Mutating an antibody Fv against FlhD

The target was the flagellar transcriptional regulator FlhD from Paraburkholderia: MQDRTLTKKSDSLQAIAAFNQSYLLLAQRMLAEDREQAKRALGLSDSMATRICSLTASEIEVLAESSDVICQFRVDAAPGRA

The starting Fv, with heavy (HC) and light (LC) chains each numbered sequentially: VH: EVKLLESGPGLVQPSQTLSLTCTVSGFSLTSYSVSWVRQPPGKGLEWIAAIWLGGLKDYNSALKSRLSINRDTSKSQVFLKMNSLQTEDTAIYFCTRLSAFDPFAYWGPGTMVTVSS VL: DIQMTQSPPSLSASLGDKVTITCQASQDTGKYLAWYQQKPGKAPRQLIRYTSTLELGTPSRFSGSGSGRDFSFSISNVASEDIASYYCLQSVDLYTFGAGTKLEIK

The two are predicted to dock like this:
Amino acid sequence: MQDRTLTKKSDSLQAIAAFNQSYLLLAQRMLAEDREQAKRALGLSDSMATRICSLTASEIEVLAESSDVICQFRVDAAPGRA
Amino acid sequence: EVKLLESGPGLVQPSQTLSLTCTVSGFSLTSYSVSWVRQPPGKGLEWIAAIWLGGLKDYNSALKSRLSINRDTSKSQVFLKMNSLQTEDTAIYFCTRLSAFDPFAYWGPGTMVTVSS
Amino acid sequence: DIQMTQSPPSLSASLGDKVTITCQASQDTGKYLAWYQQKPGKAPRQLIRYTSTLELGTPSRFSGSGSGRDFSFSISNVASEDIASYYCLQSVDLYTFGAGTKLEIK
């Protein structure tokens, strides 16, 4: 019988996957609407933008199930700027 | 079953415009991207154009000024146009399915285009 | 643009040999490199993706390795059905194929 600690780890991994999927879907939509503005807003290189544009729905699900959040703070937007 | 089938004019004259159609089945153009790759006789493979799920387009930089890729998702068709044909454009033109994890995993049989006066 | 230098342009091998084909990229590609087989008169077939992941139906005697800018593709125990041209593909910055390697059996 799993205890609540194991359930909380499973919930956190599911939350990370959901966040990653939302990020990838937003990125694809923004790139489709205005590629150069999306690259600037998302901090993407040309090659990363192309790879995101080429992801299928099932590939997004696979990539989103990473154990880590797939994006990070931009250096110029870090919390607590001096 | 995933299938791609190219159709085109076969023989064209220099300076004319090439128009190719790729008809796909077994998948939706809203689910997978499609690309064109060509191969001159006896030579290697050259990627030339792609149209992504959202309708964005990318082209081989050496050919970009002469190329246009479009699609009709309701008819399951992808179109390639190439202007100002030269004899060096003689090649087999392949239509391929494209995704991030599996680039060019599915290919049509190709269609031969000969540019000759 | 990323250039791909594939070597050698042709190979002649005996049945049962091990052959190796290399590709060198002008820029870092990570592991976004695939290998294709094309038999005469046929469309290319993907054998390997992501440097070393065999596609379904690829015999285990095919292998790929490398990272960054330098990649290798090997066929152990070469068989008559391996007569083909082989191409690498970088897919990190759009798409560039290597020039190809034609494999013949003596």

All structures and effects on binding described here were predicted by computer, not measured in a laboratory.

Round 1 changed F to K at HC position 101, in CDR-H3, and came out far behind the reference, the starting design, in the prediction. F101 had rested against the target's E59 and V62, with its backbone hydrogen-bonded to E59. Lysine might have paired with that glutamate, but the variant could not be placed reliably, suggesting that the ring mattered more than a complementary charge.

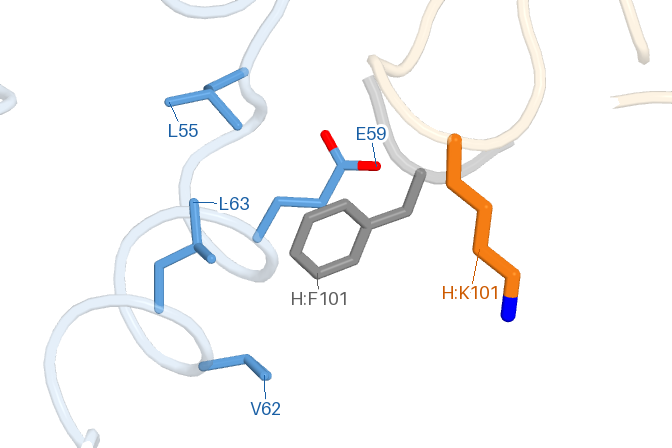
F to K at HC 101 near the target's L55, E59, V62 and L63, with the old side chain gray, the new one orange and target residues blue. Each close-up shows one of several predicted models, with close polar atoms joined by dashes; some don't hold up in repeat predictions, and the text doesn't count them.

In round 2, L to D at HC position 56, in CDR-H2, fell far behind in the prediction. The leucine had lain against the target's A32 and R35, and no dependable complex emerged with aspartate. Despite the nearby arginine, a short, charged side chain probably suited this partly nonpolar surface poorly.

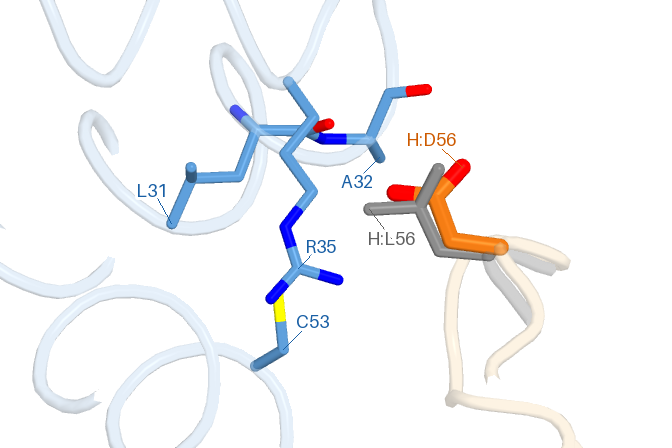
L to D at HC 56, overlaid on the earlier pose, near the target's L31, A32, R35 and C53.

Round 3 combined W to S at HC position 52 with F to H at HC position 101, and the prediction put it far behind. W52, in CDR-H2, had covered the target's T50, C53 and S54. Both replacements were smaller and more polar, and the binding position became uncertain, but their effects could not be separated.

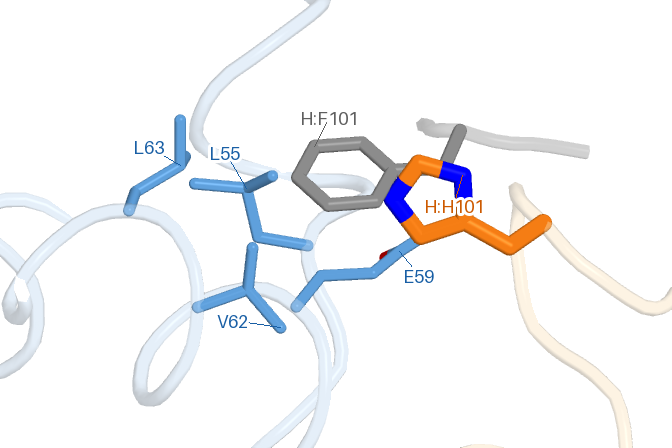
F to H at HC 101 near the target's L55, E59, V62 and L63.

With V to K at LC position 92, in CDR-L3, round 4 came out about level in the prediction. Both side chains only grazed the target's S47 and R51, which probably explained why even a positive charge was tolerated. The reference stayed as it was.

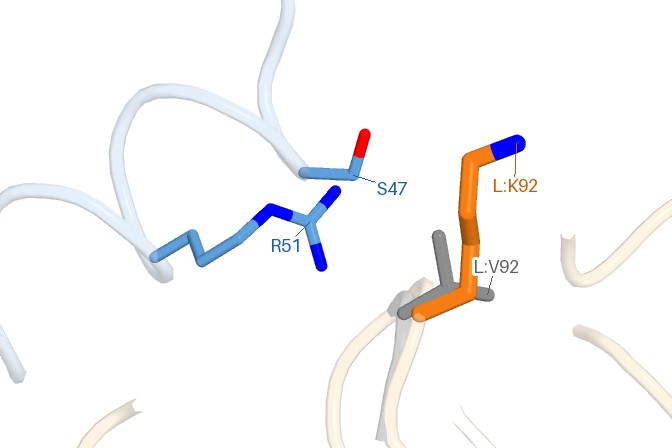
V to K at LC 92 near the target's S47 and R51.

Round 5, D to I at HC position 58 in CDR-H2, landed far behind in the prediction. The aspartate had formed a salt bridge with the target's R35, and the isoleucine variant had no convincing placement. Losing the bridge may have contributed, but so may isoleucine's rigid, beta-branched shape.

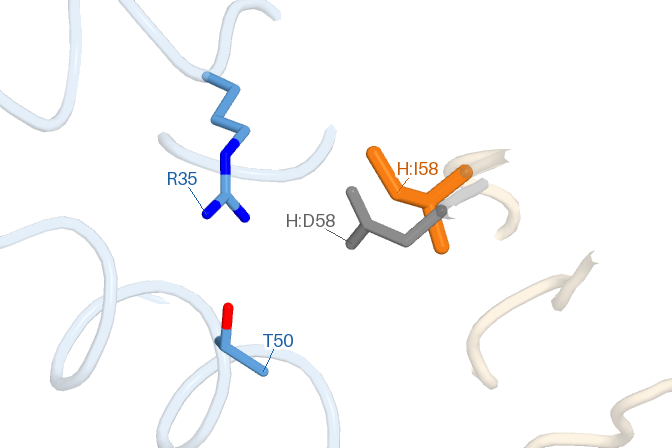
D to I at HC 58 near the target's R35 and T50.

Round 6 replaced Y with S at HC position 32, in CDR-H1, and trailed far behind in the prediction. The tyrosine had leaned on T56, in a target loop. Serine kept a hydroxyl but probably lacked the reach and surface for that contact, and the complex was left unresolved.

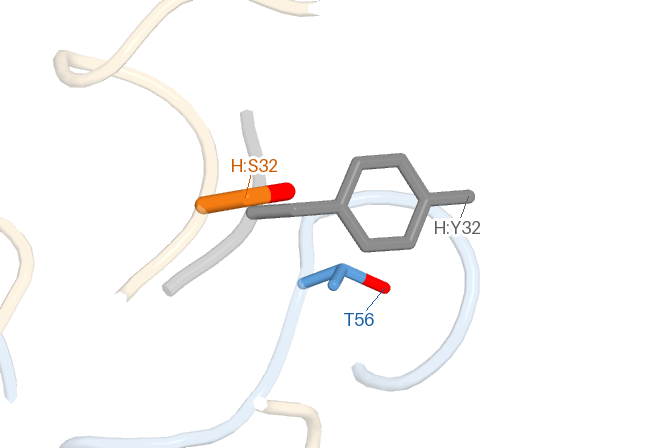
Y to S at HC 32 near the target's T56.

Round 7 paired F to K at HC position 101 with D to S at LC position 93, again coming out far behind in the prediction. D93, in CDR-L3, had only brushed the target's S47. The variant had no reliable placement, as with the lysine alone, so it revealed little about the serine.

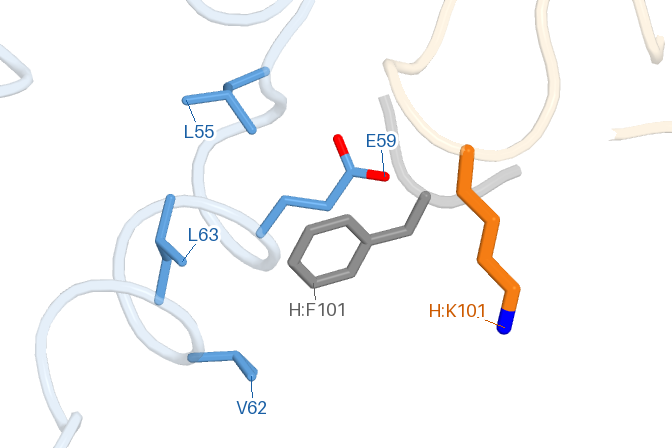
F to K at HC 101 near the target's L55, E59, V62 and L63.

In round 8, the prediction placed S to Y at HC position 99, in CDR-H3, far behind. The serine had hydrogen-bonded to the target's E59. Tyrosine carries its hydroxyl much farther from the backbone, so it probably could not reproduce that bond, and no clear binding position was found.

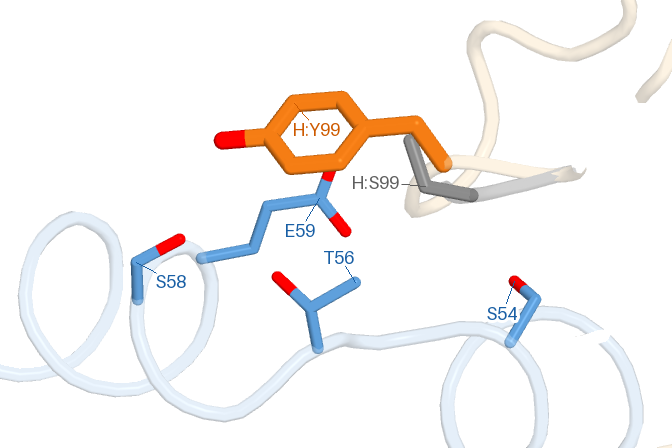
S to Y at HC 99, overlaid on the earlier pose, near the target's S54, T56, S58 and E59.

Round 9 made S to L at HC position 31 and S to G at HC position 99, and came out far behind in the prediction. S31, in CDR-H1, had scarcely met the target's T56, while glycine removed the hydroxyl that bonded to the target's E59. That loss was a plausible cause of the uncertain placement, though the leucine could have contributed.

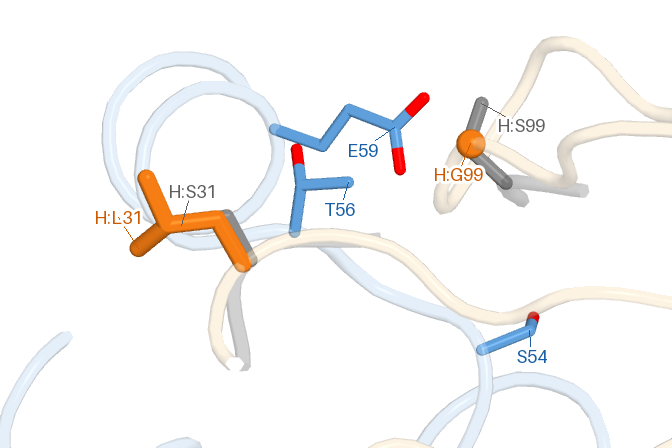
S to G at HC 99 and S to L at HC 31, overlaid on the earlier pose, near the target's S54, T56 and E59.

Round 10 joined W to F at HC position 52 with V to T at LC position 92, and came out ahead in the prediction. Phenylalanine covered the target's T50, C53 and S54 as tryptophan had, and threonine remained marginal beside the target's S47 and R51. HC L56 meanwhile traded contact with the target's A32 for C53. The smaller ring may have let CDR-H2 settle differently, but neither mutation was tested alone. Both entered the new reference.

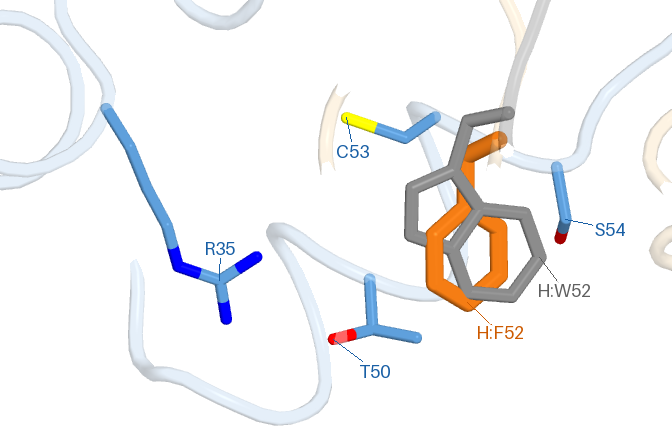
W to F at HC 52 near the target's R35, T50, C53 and S54.

In round 11, L to Q at HC position 56 moved ahead in the prediction and was carried forward. Leucine had contacted the target's L31, R35 and C53. Glutamine kept R35 and C53, and HC L53 gained contact with the target's T56. Unlike aspartate, glutamine is uncharged and long, so it could plausibly lie along this mixed surface while offering a polar tip.

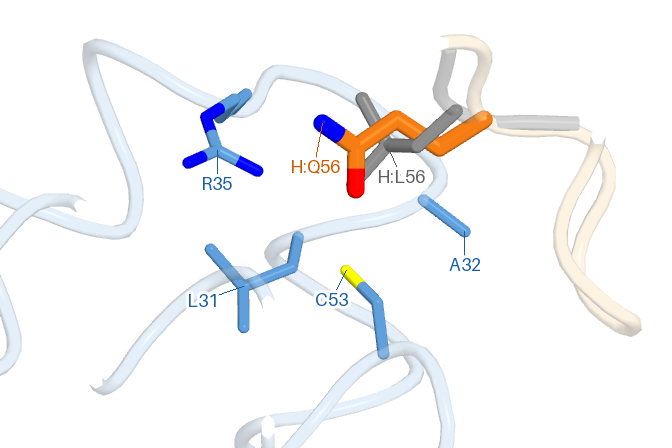
L to Q at HC 56 near the target's L31, A32, R35 and C53.

Round 12, F to G at HC position 52, dropped far behind in the prediction. Nothing remained of the side chain that had covered the target's T50, C53 and S54, and the variant found no trustworthy placement. This patch seemed to need the broad face that either aromatic residue had supplied.

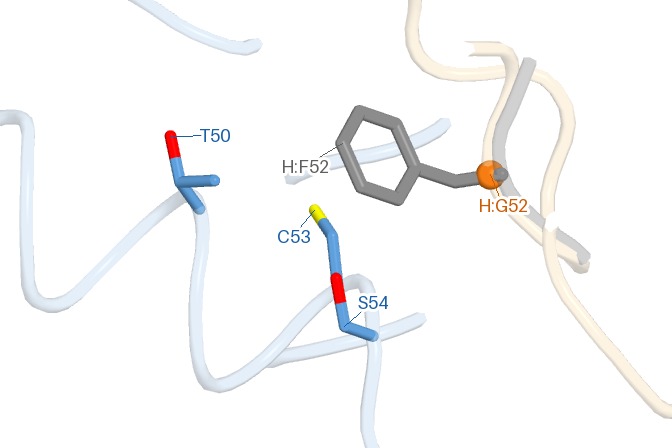
F to G at HC 52 near the target's T50, C53 and S54.

For round 13, S to I at HC position 31 and D to P at HC position 58 together came out far behind in the prediction. Isoleucine, like serine, hardly reached the target's T56. D58 had hydrogen-bonded to the target's T50 in this reference, whereas proline made no consistent contact. HC L53 also lost the target's T56, and HC Q56 lost the target's C53. Proline may have distorted CDR-H2, although its effect was not isolated.

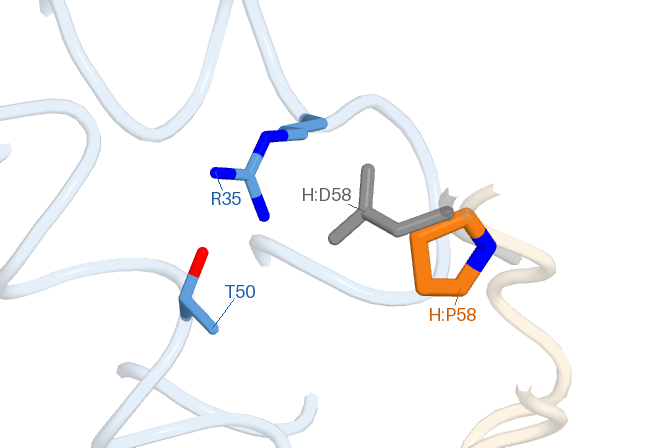
D to P at HC 58 near the target's R35 and T50.

Round 14 introduced F to I at HC position 101 and S to N at LC position 91, and the prediction left it far behind. Isoleucine kept the backbone bond and contact with the target's E59 but no longer reached V62. In CDR-L3, N91 made a backbone hydrogen bond to the target's R51, which serine had only skimmed, and T92 also bonded to R51. These additions apparently could not offset the missing ring, though the asparagine may have carried its own cost.

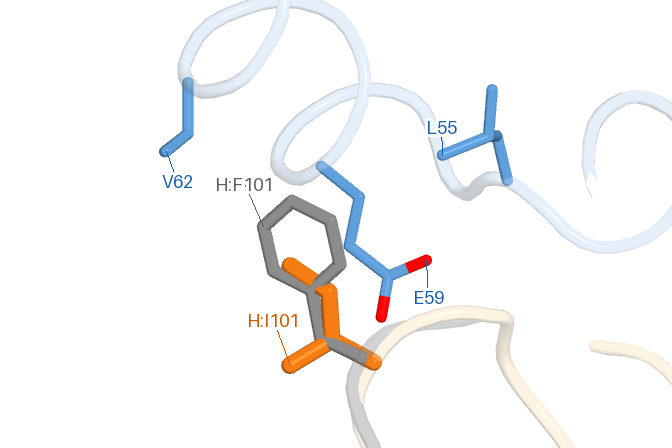
F to I at HC 101 near the target's L55, E59 and V62.

Round 15, with D to L at HC position 58 and D to G at LC position 93, came out roughly even in the prediction and was not kept. Leucine gave up the hydrogen bond to the target's T50, and HC F52 lost its contact there too. Glycine lay loosely near the target's S47 and T50. Aspartate at HC 58 was therefore replaceable in this setting. Leucine may have suited the backbone better than isoleucine or proline, or the glycine may have compensated.

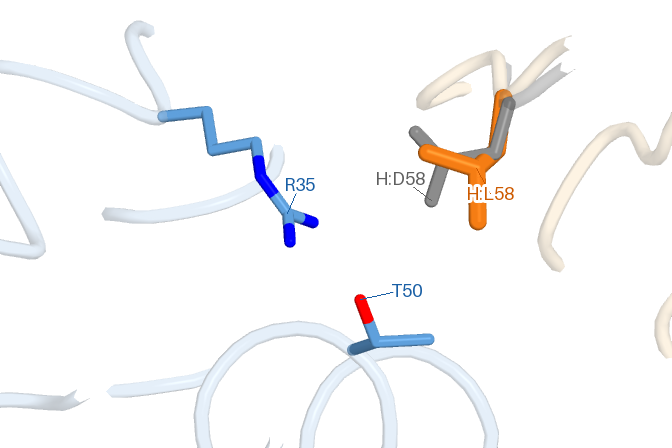
D to L at HC 58 near the target's R35 and T50.

In round 16, D to V at HC position 102, in CDR-H3, fell far behind in the prediction. The aspartate had only grazed the target's E59, so its contacts did not explain why the complex became uncertain. It may have supported the loop's shape.

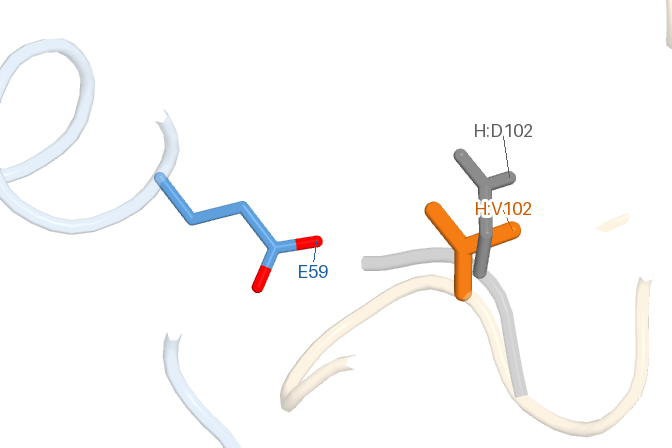
D to V at HC 102, overlaid on the earlier pose, near the target's E59.

Round 17 changed F to G at HC position 101, and the prediction had it far behind. Glycine could in principle keep the backbone bond to the target's E59, but offered no side chain to rest on E59 and V62. The lack of a reliable placement again pointed to the ring.

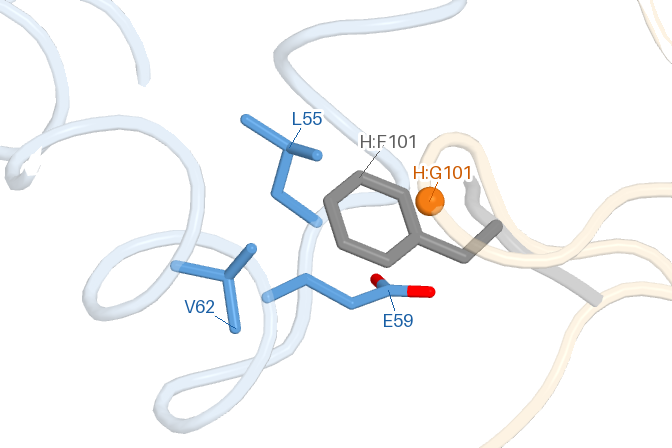
F to G at HC 101 near the target's L55, E59 and V62.

With G to I at HC position 54, in CDR-H2, round 18 came out ahead in the prediction and became the reference. Glycine had made only faint contact with the target's A32. Isoleucine nestled against the target's Q28, L31, A32 and C53, probably filling unused space over a largely nonpolar helical patch.

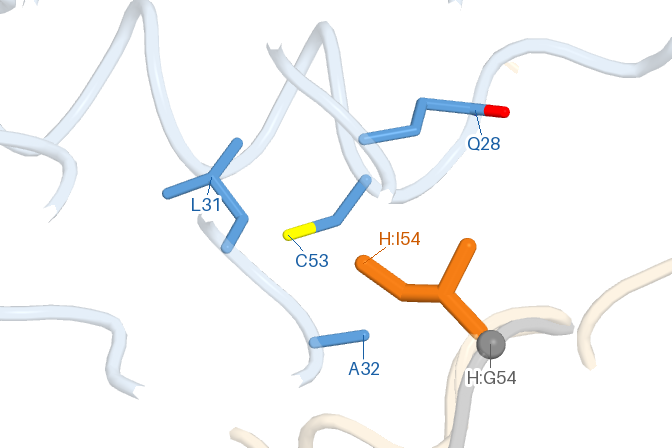
G to I at HC 54 near the target's Q28, L31, A32 and C53.

That design was the best overall, far ahead of the start in the prediction, although its modelled interface was only moderately certain. It carried HC F52, I54 and Q56, together with LC T92: VH: EVKLLESGPGLVQPSQTLSLTCTVSGFSLTSYSVSWVRQPPGKGLEWIAAIFLIGQKDYNSALKSRLSINRDTSKSQVFLKMNSLQTEDTAIYFCTRLSAFDPFAYWGPGTMVTVSS VL: DIQMTQSPPSLSASLGDKVTITCQASQDTGKYLAWYQQKPGKAPRQLIRYTSTLELGTPSRFSGSGSGRDFSFSISNVASEDIASYYCLQSTDLYTFGAGTKLEIK

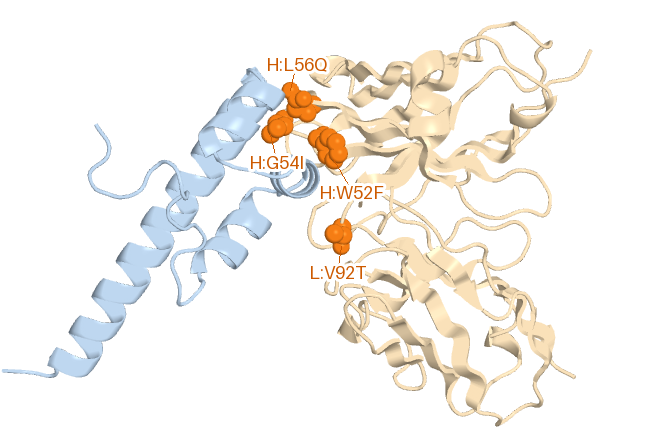
The final complex, with the target pale blue, the binder pale orange and side chains that differ from the start as orange spheres.

Against this target, the predictions favored an interface carried mainly by the HC. In CDR-H2, that meant an aromatic residue at 52 over the target's T50, C53 and S54, a hydrophobic one at 54 against L31 and A32, and a long, neutral one at 56, where glutamine ended up hydrogen-bonded to the target's L31 backbone. HC D58 paired with the target's R35 and T50, though leucine was tolerated in one combination.

Elsewhere, the predictions favored keeping HC Y32 on the target's T56, the short hydroxyl of HC S99 at the target's E59, and HC F101 against E59 and V62. HC A100, never mutated, bonded through its backbone to the target's S54 and E59. The LC contributed more lightly, around the target's S47 and R51, and tolerated varied side chains at 92. The mutations to avoid were those that removed the rings at HC 32, 52 or 101, replaced HC S99 or D102, or put aspartate at HC 56 or isoleucine or proline at HC 58.